The target is a thioredoxin-like fold domain-containing protein from Calditrichota, and the sequence may cover just one domain of it.

Target sequence: MSRKIKAILFTHPTCVGCGESIRRMQQWAEERDDLDFEVMSLAGASGHAQAARWHIHSVPTIIFDNNPRYHIMGIPSKTTFEQMMETVRAARTTGGE

The binder is an antibody Fv that starts as: VH: EVQLQESGPSLVKPSQTLSLTCSVTGDSISRDEWSWIRKFPGNKLEYMGYIFSDGTTYYHPSLKSRISITRDTSKNQYYLQLNSVTTEDTATYYCASNSEGVWGAGTTVTVSS VL: DIVLTQSPATLSVTPGDSVSLSCRASQSLIGLLHWYQQKSHESPRLLIKYASWLKSGIPSRFSGSGSGTDFTLSINSVETEDFGMYFCQQDASIPDTFGGGTKLEIK

Modelled complex:
Amino acid sequence: MSRKIKAILFTHPTCVGCGESIRRMQQWAEERDDLDFEVMSLAGASGHAQAARWHIHSVPTIIFDNNPRYHIMGIPSKTTFEQMMETVRAARTTGGE
Amino acid sequence: EVQLQESGPSLVKPSQTLSLTCSVTGDSISRDEWSWIRKFPGNKLEYMGYIFSDGTTYYHPSLKSRISITRDTSKNQYYLQLNSVTTEDTATYYCASNSEGVWGAGTTVTVSS
Amino acid sequence: DIVLTQSPATLSVTPGDSVSLSCRASQSLIGLLHWYQQKSHESPRLLIKYASWLKSGIPSRFSGSGSGTDFTLSINSVETEDFGMYFCQQDASIPDTFGGGTKLEIK
């Protein structure tokens, strides 16, 4: 029984491209059953703390499975998103879990 | 399904420390962000603070000098301490999961001599 | 602090009516506005995240819309179980804040 992949999109009140990134990720999460999608603001409490820990300096940025090595910067294309999902699934398998 | 339950005293005297426990079932407290929220008489809600998955905390600036949020991951519990309480701290206190939007049932605390 | 102003404070309706509840923010929230329901003697329940994303298990008669500073919760054909308090909440900017609530009551 494998848990869903977690994706966190970091945004900010002044971010121009973040609205489109959020809409795309929401749509893609609704089309599948293996993704939990969250949004955090760099100006909010959770987003500020998490961005500091992961050294996130630009928005939009999406972090997968709480691992900043698996990230997408900027507005994601569907191809880039699908490739990242495959990469994260593969990393779980080779990690022995 | 995440479930949360607050426990602690219902009456605390002014100048004492209010201590509450949140017991969490259905998820590990290491995997989410957890908060304390209070509802004053008159239905005003206030986020008091958070404890994050790595154990670091954020506190509302108005409470920062007298609040502490801690956890015990082996018991799957997290805790609120609020020092030097006054009657203005009388409220219903809730614990909550930030990502799931699930709250405990709440515990009413009265601060009175 | 971001102030969330909910209106009306009280909304009296007959079951079957459709209603809209307003939440206005003092600053742009970029869609990070969430809606909770609290019935008498119950804990708050999350209805909608990110202005319009209906939480799993919430009836489809609930919907949310808006962006920037103006947000709306809509209930299409109110049912008797829907009466209670409704709060908006933001986490776009520190500190997280709640609106003052709208009471939905039978009349």

The site spans a strand running from F37 to S41, the loops holding P13 and G44, and helical surfaces around Q26 and from A45 to R53. Initially, VL covers the strand, the loops and the Q26 helix, while VH CDR-H2 meets the other helix.

Binder residues carry VH or VL, and all others belong to the target. Numbering is sequential along each chain, not an antibody scheme. All structures, and all verdicts on whether binding rises, falls or holds, are computed rather than measured. Each variant is built on and compared with the reference, the best design so far.

## Variant 1: CDR-L1

What does VL I30F + VL L32T do?

Prediction: The variant scores far below the starting design. In the reference, VL I30 rests against T11, H12 and P13, and VL L32 against V39 and S41. The variant cannot be placed reliably, so it is unclear whether the added ring or the smaller, polar threonine is responsible.

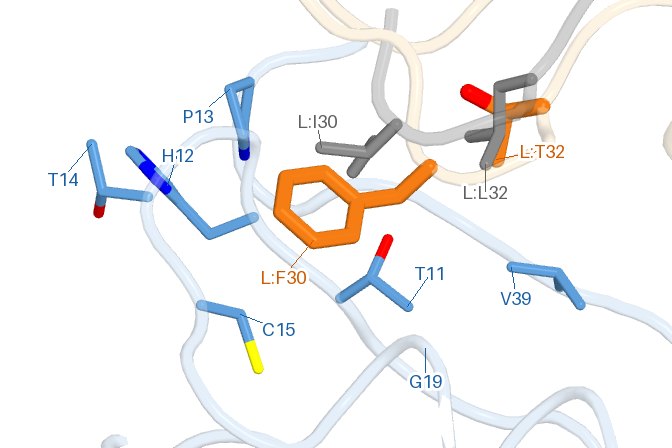
VL I30F + VL L32T near target T11, H12, P13 and V39, with old side chains gray, new ones orange and target residues blue. Throughout, dashed lines are the polar contacts of just the one model drawn; the text counts only contacts that most of the models share.

## Variant 2: CDR-H2 and CDR-L3

How does VH S53L + VL I94S fare?

Prediction: A stronger binder is expected, and it becomes the reference. VH L53 brushes Q50, W54 and N66 as well as R53, which the serine already grazed. VL S94 keeps the isoleucine's contacts with G44 and A45 and its backbone hydrogen bond to A43, which needs no particular side chain. Neither change can be credited alone.

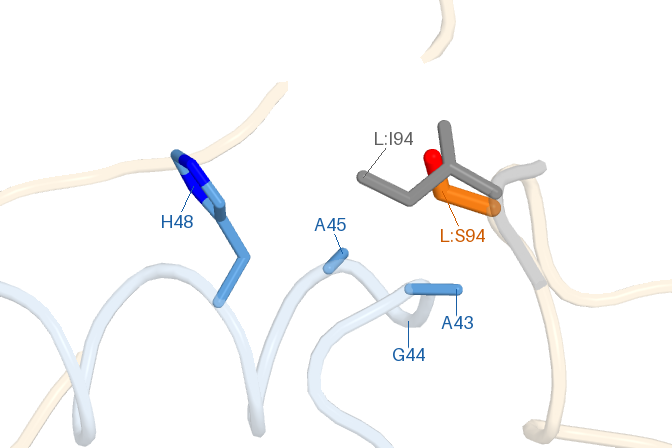
VL I94S beside target A43, G44 and A45.

## Variant 3: CDR-L1

What happens with VL L32V?

Prediction: The score falls far below the reference. Leucine sits against V39 and S41, whereas valine only skims T11 and V39, and VL I30 loses touch with H12. Both side chains are hydrophobic, so the leucine's longer reach toward the strand probably matters.

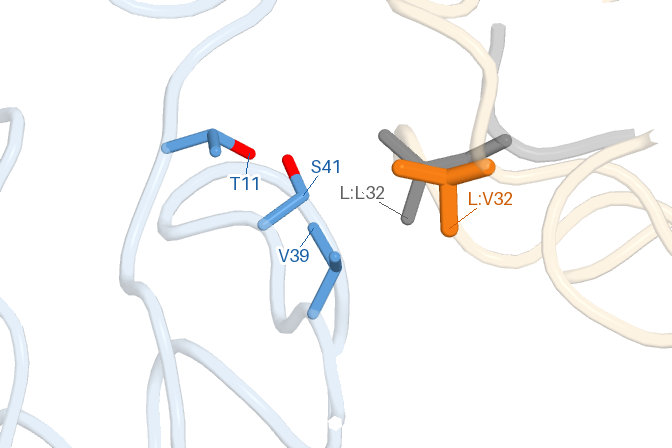
VL L32V with target T11, V39 and S41.

## Variant 4: CDR-H2

Where does VH L53Y + VH D54S land?

Prediction: It scores below the reference. The tyrosine lies against Q50 and R53 and hydrogen-bonds to Q50, but serine hardly reaches R53, which the aspartate pressed against. Removing a negative charge beside that arginine may cost more than the tyrosine adds.

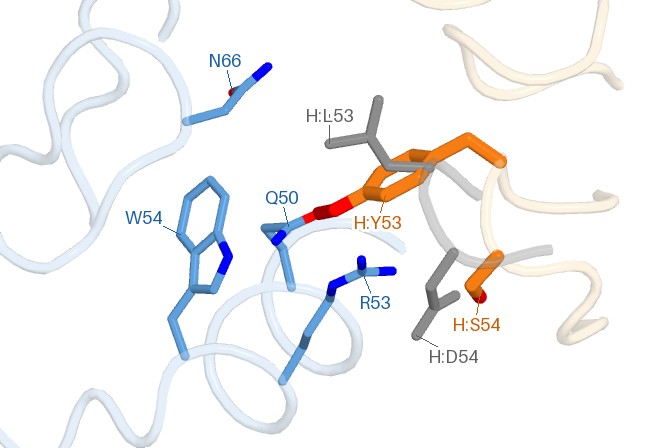
VH L53Y + VH D54S near target Q50 and R53.

## Variant 5: CDR-H2 and CDR-L2

What follows from VH Y50N + VL Y50N?

Prediction: The score is about level, and the reference stays. VH N50 gives up contact with A45 and just grazes S46. VL N50 grazes V39, losing the tyrosine's contact with E38 and its hydrogen bond to the V39 backbone. The contacts do not explain why these losses cost so little.

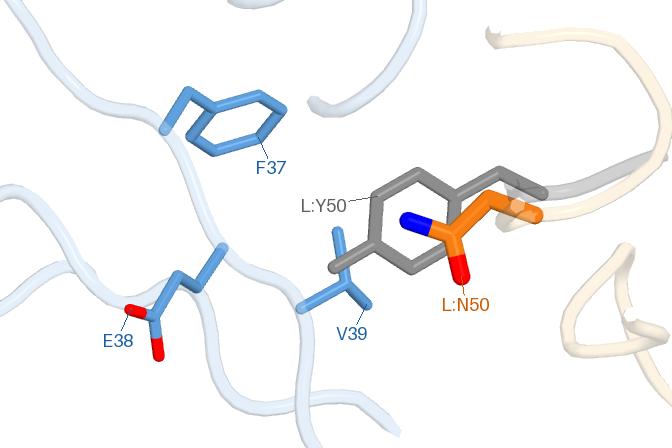
VL Y50N beside target F37, E38 and V39.

## Variant 6: CDR-L3

What is the effect of VL A92E?

Prediction: This variant scores above the reference and replaces it. Glutamate keeps the alanine's backbone hydrogen bonds to S41 and G44, and its longer side chain reaches P13. Elsewhere, VL W53 gains contact and a hydrogen bond with E30, while VL I30 leaves H12. No salt bridge appears, so the benefit may come from extra contact and a small shift in fit.

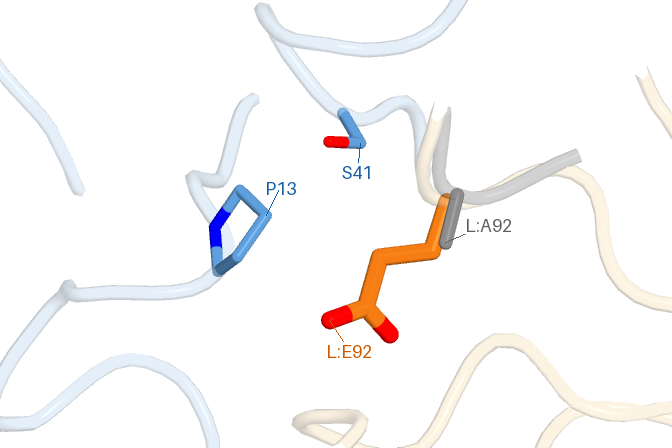
VL A92E with target P13 and S41.

## Variant 7: CDR-H2

How does VH F52Q compare?

Prediction: It is expected to be a weaker binder. The phenylalanine lies on S46 and A49, while glutamine leaves them and hydrogen-bonds to R53. VH Y50 picks up contact and a hydrogen bond with S46. These polar gains apparently cannot replace a ring covering small helix residues.

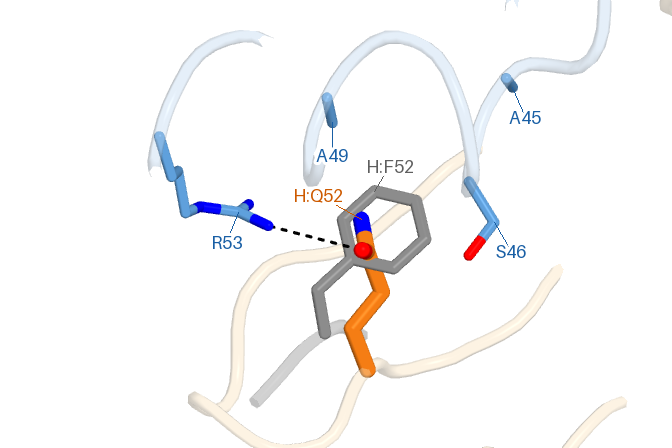
VH F52Q near target S46, A49 and R53.

## Variant 8: CDR-H1, CDR-H2 and CDR-L2

What comes of VH D32R + VH D54Y + VL Y50D + VL W53Y?

Prediction: A much weaker binder is expected, and no dependable pose emerges. In the reference, VH D32 has no steady contact, VH D54 meets R53, VL Y50 lies along E38 and V39, and VL W53 covers Q26, A29, E30 and F37. An aspartate near E38 could be repelled, but the four changes cannot be separated.

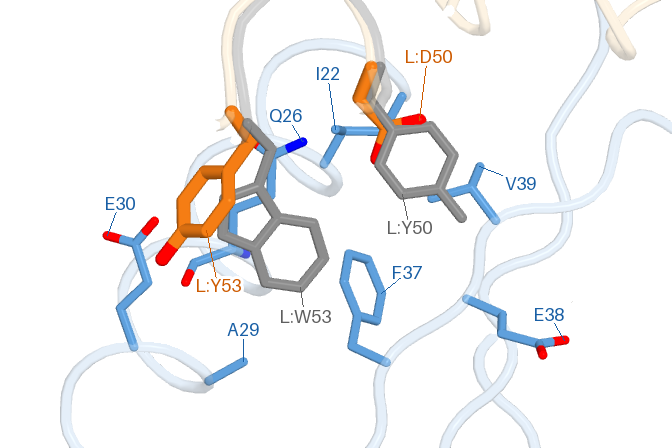
VL W53Y + VL Y50D overlaid on the reference's pose, near target Q26, E30, F37 and E38.

## Variant 9: CDR-H2

What does VH Y58G do?

Prediction: The variant scores below the reference. Tyrosine rests on A45, and glycine makes no lasting contact. VH Y50 gains S46, while VH F52 trades A49 for M40 and Q50. The lost contact or glycine's added backbone flexibility could be the cause.

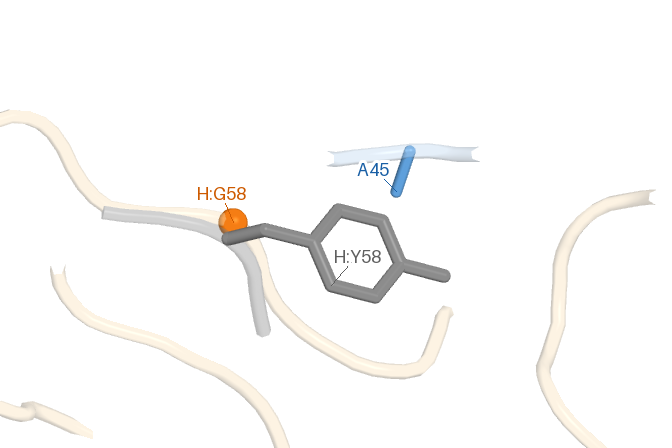
VH Y58G beside target A45.

## Variant 10: CDR-H3 and CDR-L3

How does VH S99R + VL D96E fare?

Prediction: Binding is expected to stay much the same, so neither change is kept. VH S99 grazes E38, but the arginine sits near the similarly positive K6 and forms no salt bridge. Neither acid at VL 96 holds a steady contact, so the pair adds no evident attraction.

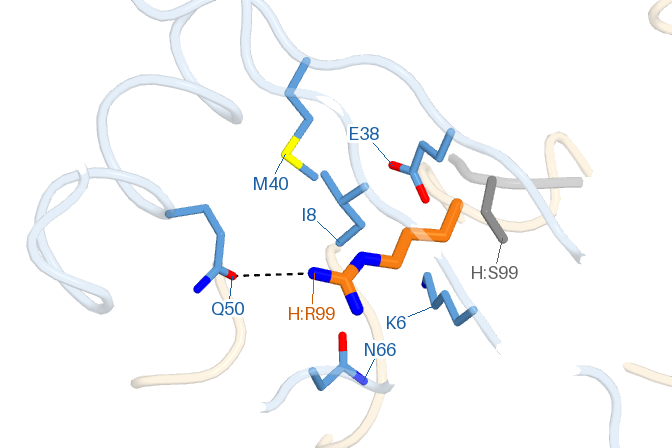
VH S99R near target K6 and E38.

## Variant 11: CDR-H2 and the VL loops

What happens with VH D54E + VL L32F + VL Y50L + VL S93T?

Prediction: It scores far below the reference, with no trustworthy placement on the target. The changes alter contacts with R53 (VH D54), V39 to S41 (VL L32), and E38 and V39 (VL Y50), plus a light touch on P13, A43 and G44 (VL S93). Given variant 3, VL L32F is a suspect, perhaps too bulky, though it is not isolated.

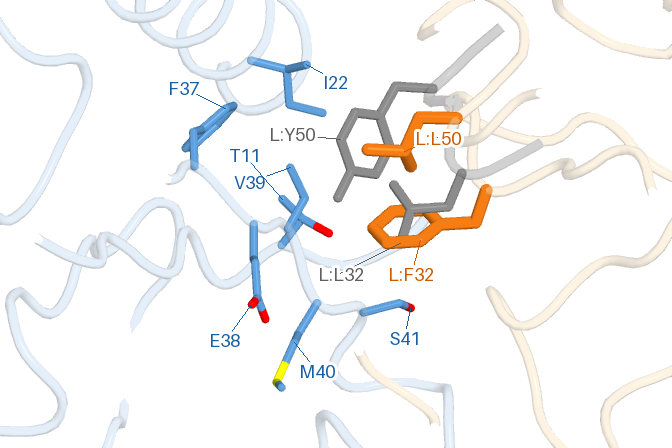
VL L32F + VL Y50L along target E38, V39, M40 and S41.

## Variant 12: CDR-L2 and CDR-L3

Where does VL W53Y + VL D96E land?

Prediction: The score is essentially unchanged, and the reference stands. Tyrosine still covers Q26 and E30, but loses A29, F37 and the hydrogen bond to E30. VL E96 now hydrogen-bonds to the A45 backbone, and VL S94 gains a bond to the A43 backbone. The smaller ring may suffice, or these gains may offset its losses.

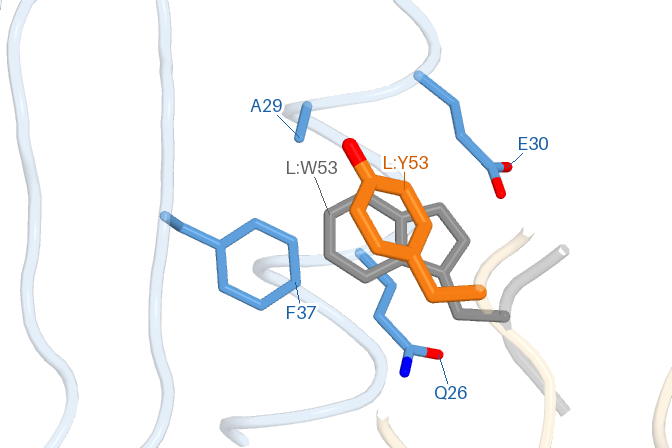
VL W53Y with target Q26, A29, E30 and F37.

## Variant 13: CDR-L1 and CDR-L2

What follows from VL I30Y + VL Y50L?

Prediction: This is expected to be a far weaker binder. VL Y30 abandons the isoleucine's place at T11 and P13 for C18, G19 and I22, hydrogen-bonding to the G19 backbone. VL L50 keeps V39 but loses E38 and the hydrogen bond. New contacts from VH L53 and VL K49 do not rescue it. Since variant 5 tolerates losing VL Y50, the ring at VL 30 is the likelier cause.

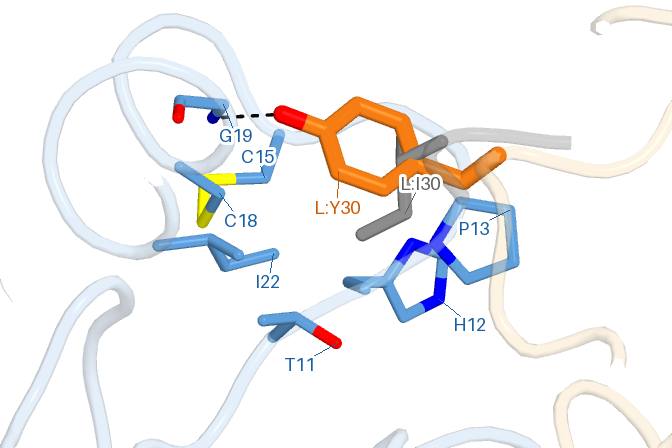
VL I30Y among target T11, P13, C18, G19 and I22.

## Variant 14: CDR-H2

What is the effect of VH F52S?

Prediction: The score drops below the reference. Serine has no stable target contact where phenylalanine covered S46 and A49, although VH Y50 again reaches S46. Together with variant 7, this suggests that the patch favors a broad nonpolar face.

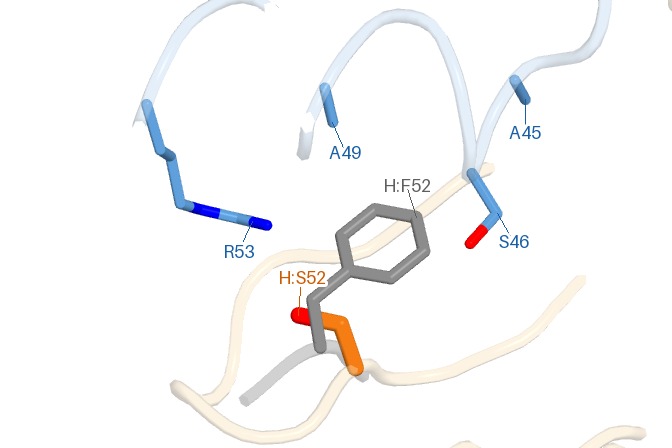
VH F52S near target A45, S46 and A49.

## Variant 15: CDR-L2

How does VL W53D compare?

Prediction: Far weaker binding is expected, and the pose becomes uncertain. Tryptophan spans Q26, A29, E30 and F37. Aspartate removes that cover and would bring a negative charge near E30. Either could explain why it fares so much worse than the tyrosine in variant 12.

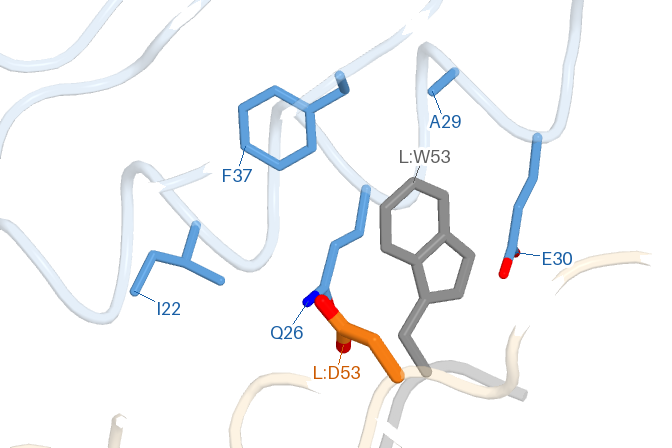
VL W53D overlaid on the reference's pose, near target Q26, A29, E30 and F37.

## Variant 16: CDR-H2 and CDR-L2

What comes of VH L53N + VL Y50L?

Prediction: It scores on a par with the reference, which is retained. Asparagine swaps light contacts with Q50, R53 and N66 for a hydrogen bond to R53. VL L50 again keeps V39 without the tyrosine's hydrogen bond. Its tolerance here adds to the suspicion on VL I30Y in variant 13.

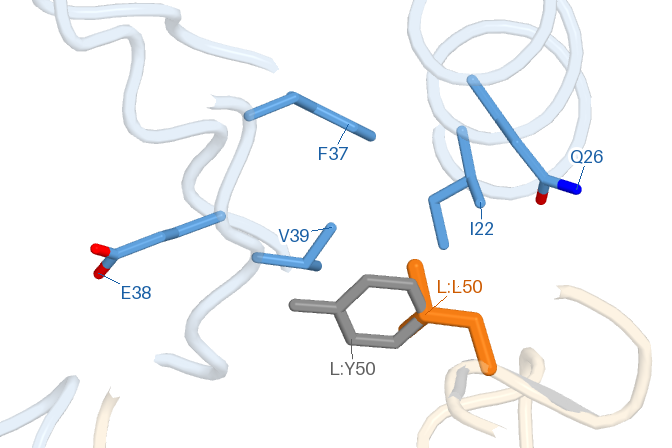
VL Y50L beside target F37, E38 and V39.

## Variant 17: CDR-L1 and CDR-L3

What does VL I30W + VL S93T do?

Prediction: A weaker binder is expected. Like tyrosine, tryptophan leaves T11 and P13 for C18, G19 and I22. Threonine skims P13, A43 and G44 just as serine does. The ring is therefore the more plausible cause, perhaps because it cannot fit where isoleucine sits.

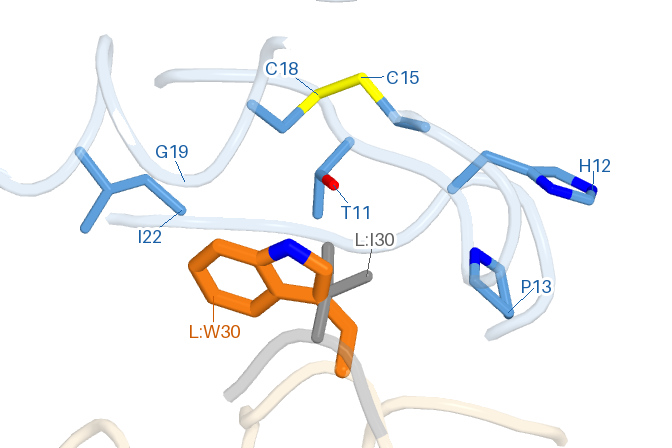
VL I30W among target T11, P13, C18, G19 and I22.

## Variant 18: CDR-H2, CDR-H3, CDR-L2 and CDR-L3

How does VH Y58S + VH S99R + VL W53Y + VL S93T fare?

Prediction: The variant scores above the reference and takes its place. VH R99 remains near K6 but, unlike in variant 10, forms a salt bridge with E38. VL Y53 covers Q26, E30 and F37, giving up A29 and the hydrogen bond. VH S58 only grazes A45, and VL T93 keeps the serine's light contacts.

Elsewhere, VH E33 forms a salt bridge with R53, VL Y50 reaches F37, and VL S52 hydrogen-bonds to Q26. Better charge pairing may underlie the gain, but no single change can claim it.

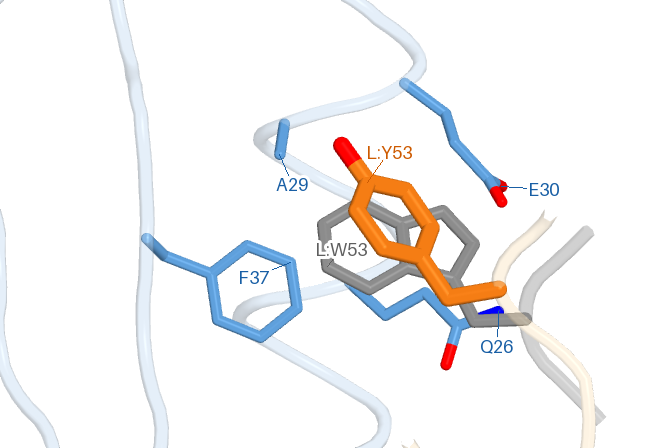
VL W53Y against target Q26, A29, E30 and F37.

## What the target wants from a binder

The best design is variant 18, which scores far above the start and has a confidently predicted interface. It carries VH S53L + VH Y58S + VH S99R + VL W53Y + VL A92E + VL S93T + VL I94S.

Final sequence: VH: EVQLQESGPSLVKPSQTLSLTCSVTGDSISRDEWSWIRKFPGNKLEYMGYIFLDGTTSYHPSLKSRISITRDTSKNQYYLQLNSVTTEDTATYYCASNREGVWGAGTTVTVSS VL: DIVLTQSPATLSVTPGDSVSLSCRASQSLIGLLHWYQQKSHESPRLLIKYASYLKSGIPSRFSGSGSGTDFTLSINSVETEDFGMYFCQQDETSPDTFGGGTKLEIK

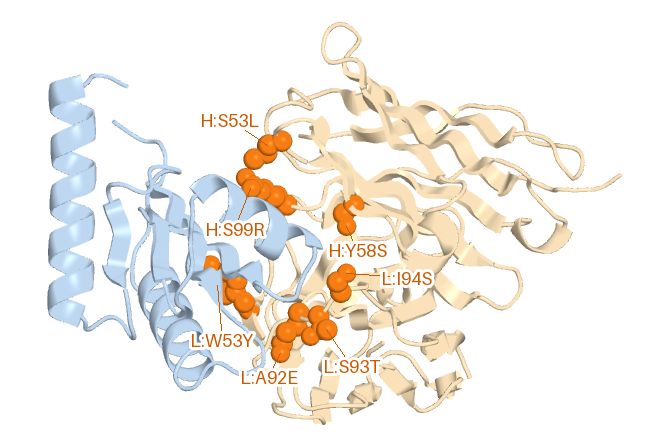
The whole final complex, with the target pale blue, the binder pale orange and side chains that differ from the start as orange spheres.

The predictions favor leucine at VL 32 against V39 to S41, phenylalanine at VH 52 over S46 and A49, and tryptophan or tyrosine at VL 53 over Q26, E30 and F37. Isoleucine appears to suit VL 30, beside T11 and P13. CDR-L3 holds S41, A43 and G44 through backbone hydrogen bonds, with glutamate preferred to alanine at VL 92.

The best model also pairs charges, setting VH E33 and VH D54 against R53, and VH R99 against E38, although these pairings are not tested singly. Both position 50 tyrosines and VH 53 appear more forgiving.

The predictions argue against shortening VL L32, replacing VH F52 with a polar residue, and placing aspartate at VL 53 or glycine at VH 58. With less certainty, since other changes accompany them, they also disfavor aromatic rings at VL 30 and losing the acid at VH 54.